Client: How does a small binder recognize a surface where greasy side chains sit among histidines, charged groups and exposed loop backbone? My target is the ascorbate-specific PTS system EIIA component from Bacillota.

The target sequence is: MESLVLNKDNVKLKVKASDWEEAVRIGAGMLVEQGCAKQSYVDGIIASVKELGPYIVIADGIAMPHTRPEQGAIGIGCSLITLDQPVKFDGDDSEVKVMICFSAVDSESHMDILKMIVEFVERGLIDDIAKATTYEELLEVIKEK

My starting design, a 63-residue helical minibinder, is: MSRRERERRIMRDLERDLIELWRDAREALRRAGRDERAREEAIEALVEGLYRILDKYEAISRQ

Folding the sequences together gives this model.
Amino acid sequence: MESLVLNKDNVKLKVKASDWEEAVRIGAGMLVEQGCAKQSYVDGIIASVKELGPYIVIADGIAMPHTRPEQGAIGIGCSLITLDQPVKFDGDDSEVKVMICFSAVDSESHMDILKMIVEFVERGLIDDIAKATTYEELLEVIKEK
Amino acid sequence: MSRRERERRIMRDLERDLIELWRDAREALRRAGRDERAREEAIEALVEGLYRILDKYEAISRQ
Repeated sequence: MESLVLNKDNVKLKVKASDWEEAVRIGAGMLVEQGCAKQSYVDGIIASVKELGPYIVIADGIAMPHTRPEQGAIGIGCSLITLDQPVKFDGDDSEVKVMICFSAVDSESHMDILKMIVEFVERGLIDDIAKATTYEELLEVIKEK
Repeated sequence: MSRRERERRIMRDLERDLIELWRDAREALRRAGRDERAREEAIEALVEGLYRILDKYEAISRQ
């Protein structure tokens, strides 16, 4: 399955962020840089987490920052960041160290992101993804075997 | 209902199902703590839930 592709332009490893809000702004900000989302989409993710709680935290070290496309999704895109130090979201004790941010404009593109996440979780890759220090190491971790 | 309205409804329903699944997974892992068998069961349930959601919404999208 190759519906979405990670590359050097949408991956940042061992990012330093002081809290979850800064981490989300870094990761989701990459969607703005790609032209896949407006700044209002990034602001919308943060506002929704503050209002609704940490609905973007999946489990076991991973979160998927996103919000409703009407808040500023332009097209399909994703980014992956890993954190030098884990962050916690208010209202949840899970430590997050990997964020896969995405912008999807329809249900099919949303499901494509979920397929990638299911693969990473099913293969148990999250800890190894978080440990990678170079893009080449990351590629080796996620490489299909 | 327009195609655009149908797609927004599908997206909202998908999001609701995901949020519920993720909340259950976080709770299961919290309760498992360091019990490795319980953690494995929580992860298996999360994966099974994600496949179920994908199957459901792929079928809906074909209609």

Consultant: It has to cover the nonpolar surface while giving buried polar groups partners to replace the water they lose. All the structures and binding effects we discuss come from evaluating computer-modelled interfaces, and none is measured.

Client: Binder I19, on helix 1, rests against target Y55. What does the mutation I19A do?

Consultant: Predicted affinity decreases, so the starting design remains the running best. A19 has no steady target contact, probably because a methyl group cannot reach the tyrosine ring. Elsewhere, binder E15 gains a hydrogen bond to target H110, while binder L46 leaves target I58.

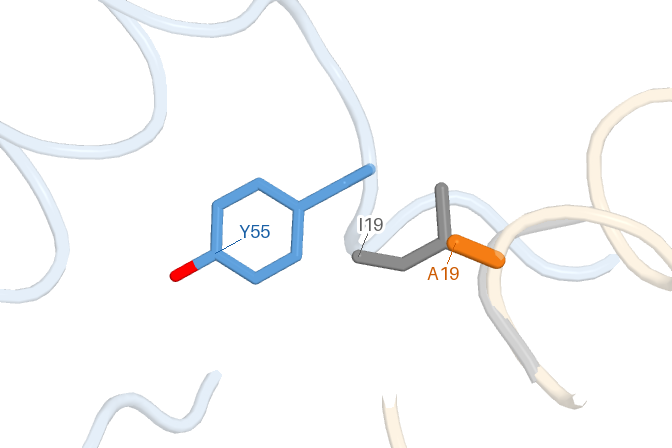
I19A beside target Y55, with the old side chain gray, the new one orange and target residues blue. Here and below, any dashes link polar atoms that lie close in one sampled model; a bond that most other predictions lack is treated as absent in the text.

Client: Binder E7, on helix 1, lies against the like-charged target D106 and hydrogen-bonds to the side chain and backbone of target S107. What about E7H?

Consultant: That variant scores far below the running best. It has no reliable modelled placement, so I can only infer that losing the S107 bonds outweighs any relief from charge repulsion.

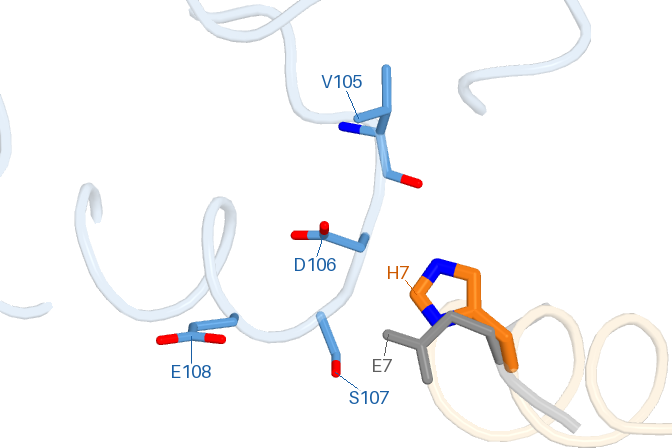
E7H overlaid on the earlier design's pose, near target D106 and S107.

Client: Binder E15, also on helix 1, touches target H66 and hydrogen-bonds to it. How does E15D fare?

Consultant: Computed binding goes up sharply, and this becomes the running best. D15 keeps those contacts and adds a hydrogen bond to target H110. Binder R8, I10 and M11 also gain contacts with target E70, S107 and H110, respectively, though binder L46 loses target I58. Aspartate is one methylene shorter, which may let it bridge the histidines while the helix settles closer.

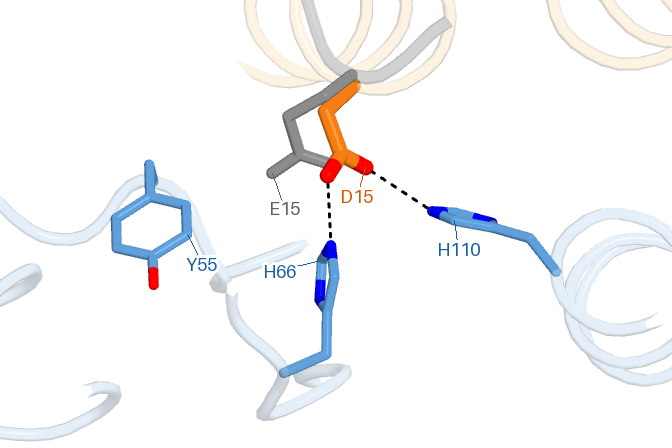
E15D with target Y55, H66 and H110.

Client: With D15 carried forward, consider R26V on helix 1. Binder R26 lies against target V57, hydrogen-bonds to its backbone and forms a salt bridge with target D92.

Consultant: It is expected to reduce affinity greatly. The binding geometry becomes uncertain, plausibly because valine has neither the reach nor the charged, hydrogen-donating tip to secure those loops.

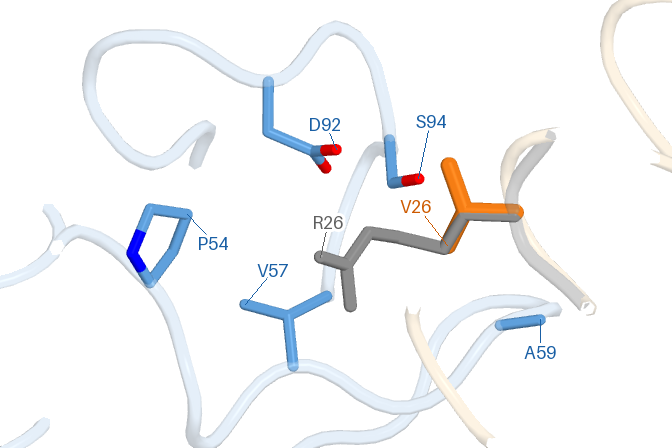
R26V overlaid on the earlier design's pose, near target V57 and D92.

Client: Binder I19 still touches target Y55. What does I19A do alongside D15?

Consultant: The variant scores below the running best. A19 again lacks a steady partner, and binder R8 loses a salt bridge to target E70, although binder S61 gains a hydrogen bond to target S107. The same outcome in both backgrounds suggests that covering Y55 is useful.

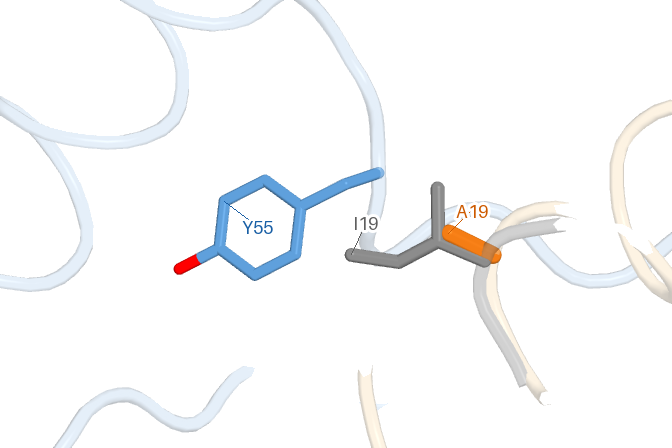
I19A next to target Y55.

Client: And I19F, replacing that isoleucine against target Y55 with an aromatic ring?

Consultant: Predicted affinity decreases steeply. F19 still meets Y55, but despite some gains elsewhere, binder M11, D15 and W22 lose packing against target H110, H66 and V57, respectively. The ring may disturb how the rest of the helix sits, so simply reaching Y55 seems insufficient.

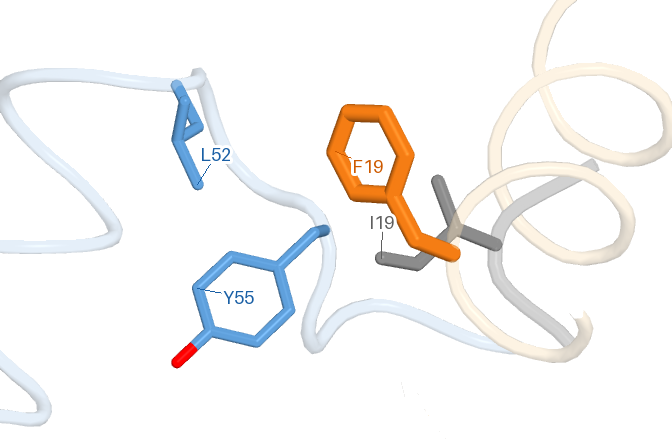
I19F with target L52 and Y55.

Client: Binder D15 hydrogen-bonds to target H66 and H110. What happens with D15L?

Consultant: Computed binding goes down a long way, and no dependable arrangement of the complex emerges. Leucine branches much as aspartate does, but its side chain cannot hydrogen-bond, which probably leaves the histidines without a polar partner.

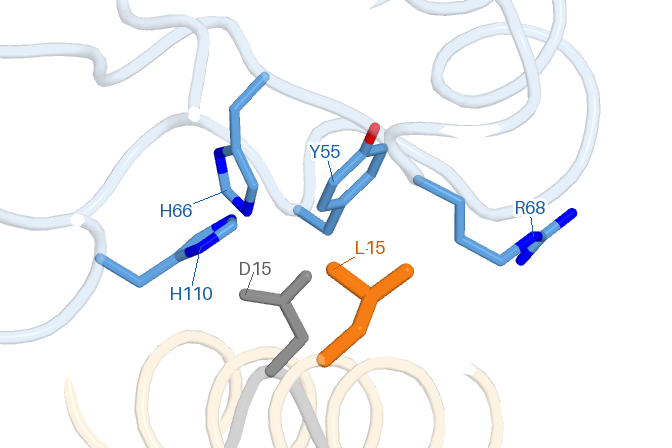
D15L among target Y55, H66, R68 and H110.

Client: Binder L18, on helix 1, contacts target L114. What is predicted for L18F?

Consultant: It scores far below the running best. F18 reaches target M64 and V118 as well as L114, but binder R8 loses its contacts with target E70, and binder M11 leaves target P69. The added bulk may be accommodated at the expense of the helix's early turns. More local contact need not mean a better overall fit.

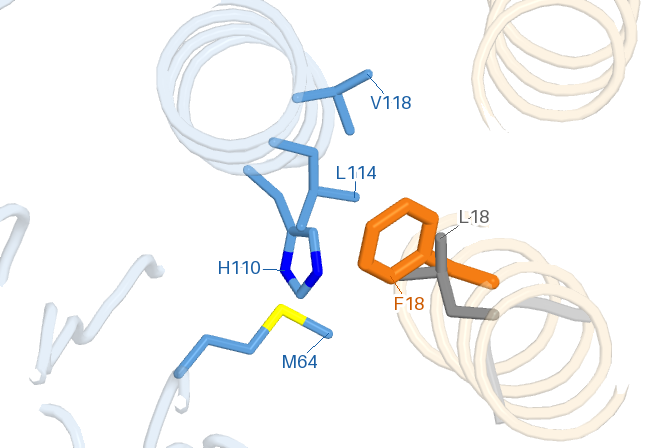
L18F with target M64, L114 and V118.

Client: Binder E7 bonds to target S107 beside the acidic target D106. What if E7R reverses its charge?

Consultant: A large decrease in predicted affinity follows, with no trustworthy pose to inspect. Arginine could complement D106 in principle, but it cannot accept hydrogen bonds as a carboxylate does, and that may be what this loop needs.

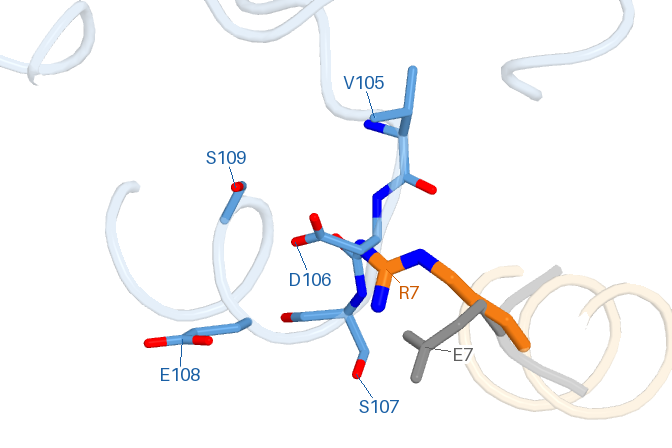
E7R overlaid on the earlier design's pose, near target D106, S107 and E108.

Client: What about E7S, putting a small hydroxyl side chain where glutamate meets target D106 and S107?

Consultant: That is expected to reduce affinity substantially. S7 only grazes those residues, the binder shifts, and its R26 loses the hydrogen bond to the backbone of target V57. Serine is presumably too short to take over glutamate's bonds.

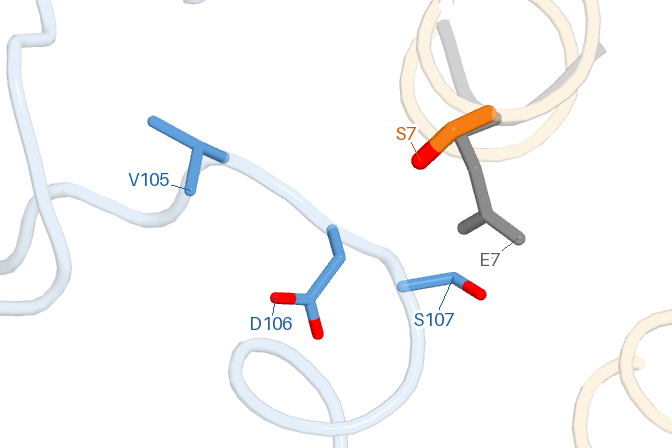
E7S with target V105, D106 and S107.

Client: On helix 2, binder I43 makes only glancing contact with target V121. How does I43Y compare?

Consultant: Computed binding goes down. Y43 touches target D60 and hydrogen-bonds to it, and some packing is gained elsewhere. However, binder W22 loses target M64, and binder R26 loses its bond to the backbone of target V57. The new contacts apparently fail to repay those losses.

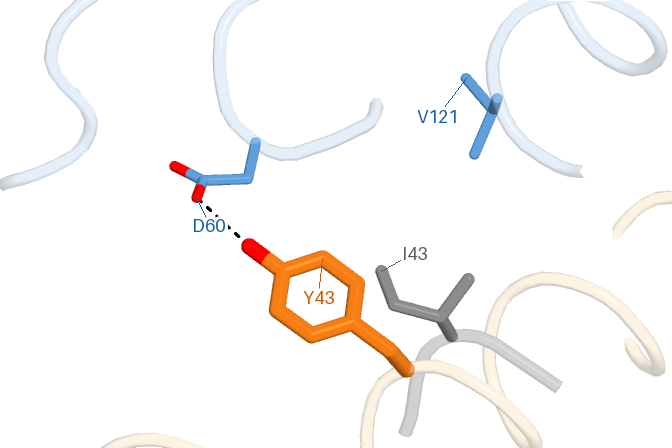
I43Y with target D60 and V121.

Client: Binder L14, on helix 1, sits against target H110 and L114. What does L14V do?

Consultant: Predicted affinity decreases markedly. V14 keeps H110 but no longer reaches L114, and binder W22 trades target V57 for I56. The shorter side chain likely leaves a gap, and valine is also less suited to helices than leucine.

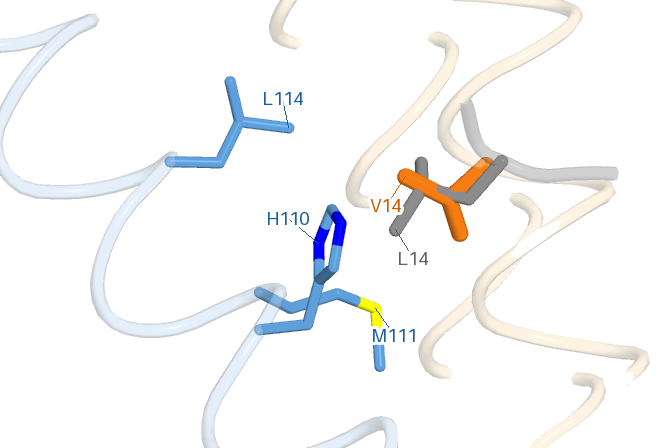
L14V beside target H110, M111 and L114.

Client: And L14F, enlarging that same leucine against target H110 and L114?

Consultant: This variant scores far below the running best. F14 keeps both partners and adds target M111, while binder R26 loses its backbone bond to target V57. Those contacts hardly explain so large a drop, though together with valine the result suggests a narrow tolerance for shape.

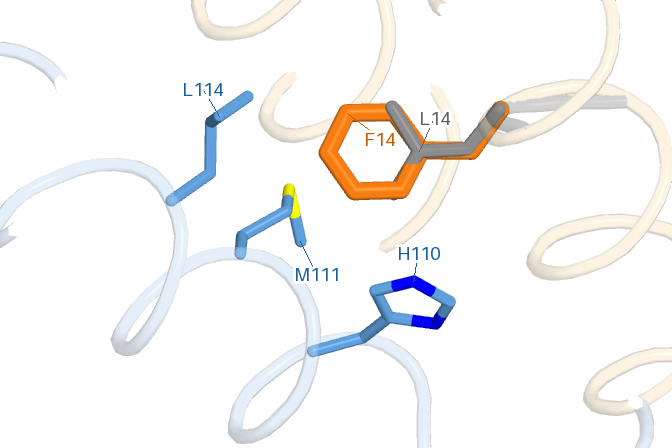
L14F beside target H110, M111 and L114.

Client: D15Y puts a phenol in place of the binder carboxylate that bridges target H66 and H110. What follows?

Consultant: It is expected to reduce affinity severely, and the binder cannot be placed with confidence. Tyrosine can hydrogen-bond, but its hydroxyl is neutral and sits beyond a bulky ring, probably too far out to bridge the histidines.

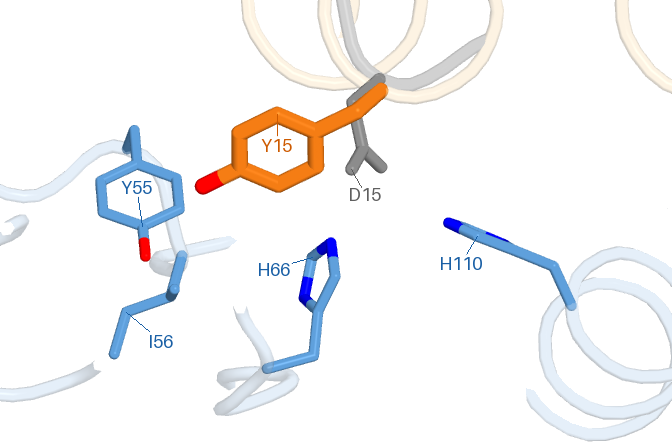
D15Y overlaid on the earlier design's pose, near target Y55, H66 and H110.

Client: Binder W22, on helix 1, contacts target V57, I58, M64 and L114. What about W22F?

Consultant: Predicted affinity increases, making this the running best, with D15 retained. F22 touches just I58 and M64, so added contact is not the explanation. Perhaps the smaller, wholly nonpolar ring sits more comfortably on this hydrophobic patch, with no indole NH to satisfy.

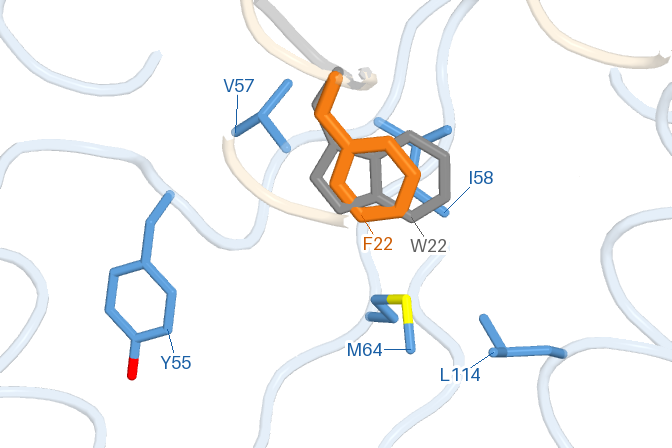
W22F with target V57, I58, M64 and L114.

Client: In the E15D/W22F design, binder E7 still touches target D106 and bonds to target S107. How does E7S fare here?

Consultant: Computed binding goes down sharply. S7 stays against D106, but the hydrogen bonds to S107 disappear. As before, the likely lesson is that this position needs a hydrogen-bond acceptor with enough reach.

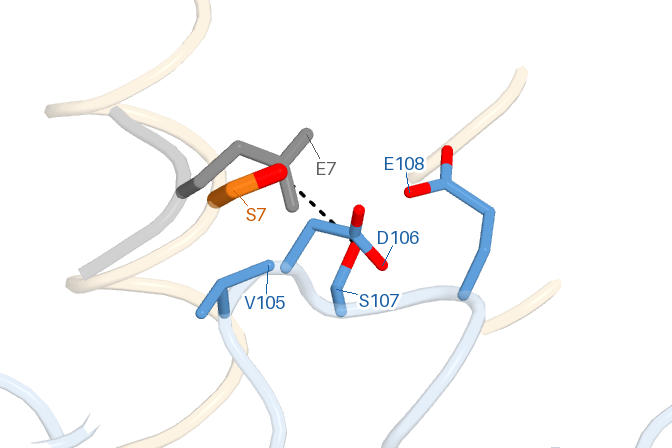
E7S near target D106, S107 and E108.

Client: Binder V47, on helix 2, leans on target E122. What is the effect of V47A?

Consultant: The variant scores far below the running best. A47 makes no lasting target contact, and binder D15 loses packing against target H66. Valine may support helix 2 against the carbon portion of the glutamate, helping to position the whole binder.

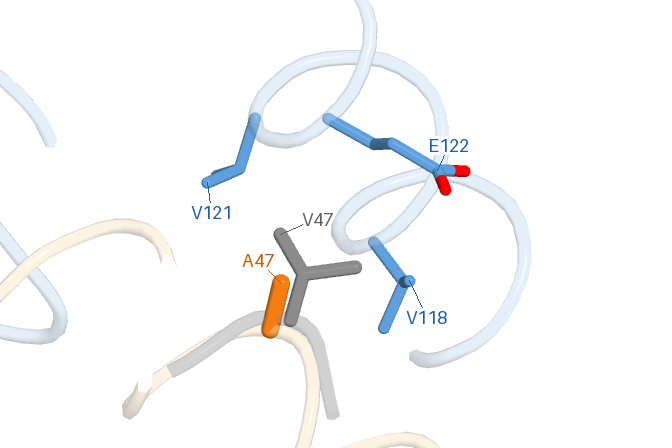
V47A with target V118, V121 and E122.

Client: What if D15H replaces the binder aspartate bonded to target H66 and H110?

Consultant: Predicted affinity decreases greatly, and the bound arrangement is too uncertain to describe. Histidine is polar, but larger and usually neutral. Considering glutamate, leucine and tyrosine too, I infer that this site favors both short reach and negative charge.

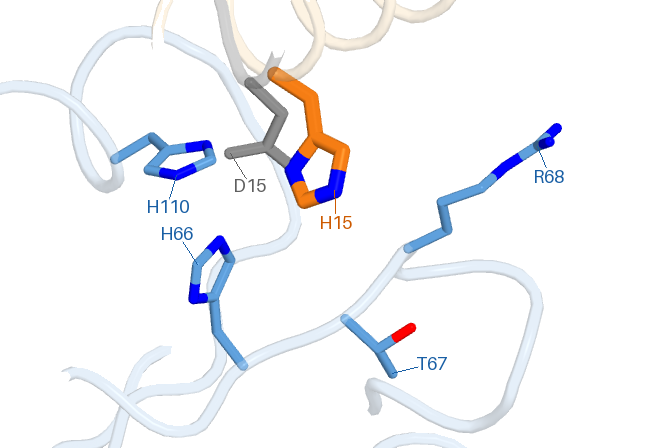
D15H among target H66, R68 and H110.

Client: Binder R8, early in helix 1, touches target E70. What does R8M change?

Consultant: Computed binding is essentially unchanged, so the running best keeps R8. M8 contacts target P69 instead, and binder R12 loses contact with target R68. One peripheral contact may simply substitute for another.

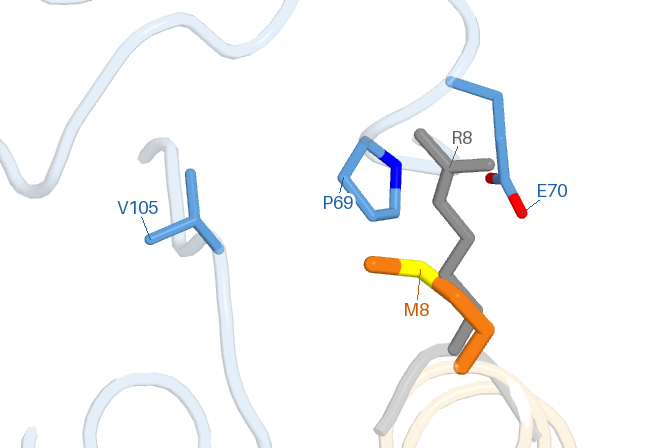
R8M with target P69, E70 and V105.

Client: Which design comes out best overall?

Consultant: E15D/W22F, which has a confidently modelled interface and is expected to enhance affinity greatly over the start.

Its sequence is: MSRRERERRIMRDLDRDLIELFRDAREALRRAGRDERAREEAIEALVEGLYRILDKYEAISRQ

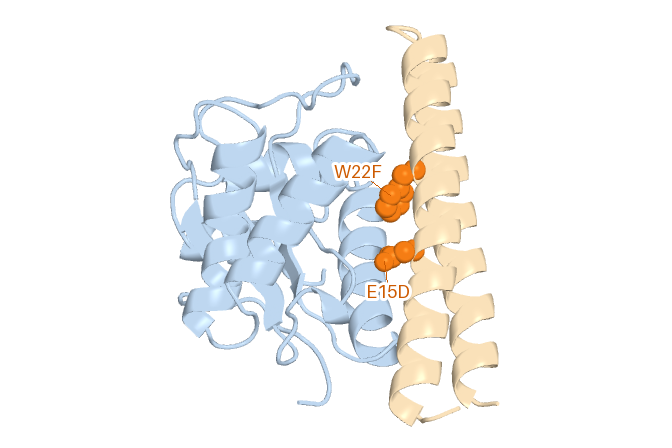
The whole final complex, with the target pale blue, the binder pale orange and the E15D/W22F side chains as orange spheres.

Client: So what does this target want from a binder?

Consultant: The predictions favor precisely placed polar anchors along binder helix 1. These are a short carboxylate at 15 between target H66 and H110, glutamate at 7 for the side chain and backbone of target S107, and arginine at 26 for target D92 and the V57 backbone.

Between those anchors, they favor closely fitted hydrophobic side chains: binder L14 and L18 against target L114, binder I19 against target Y55, and binder F22 on target I58 and M64. On helix 2, valine at 47 is preferred to alanine beside target E122. Binder L50, Y51, L54 and E58 also line the target helix running through M111 to E122, though no variant tests their contributions.

The changes to avoid, by these predictions, are trading the anchors for neutral or oppositely charged residues, trimming binder positions 14, 19 or 47, and adding aromatic bulk at 14, 18, 19 or 43. Binder position 8 tolerates methionine, but across most positions examined, the favored side chain is one that reaches its partner without unsettling the contacts around it.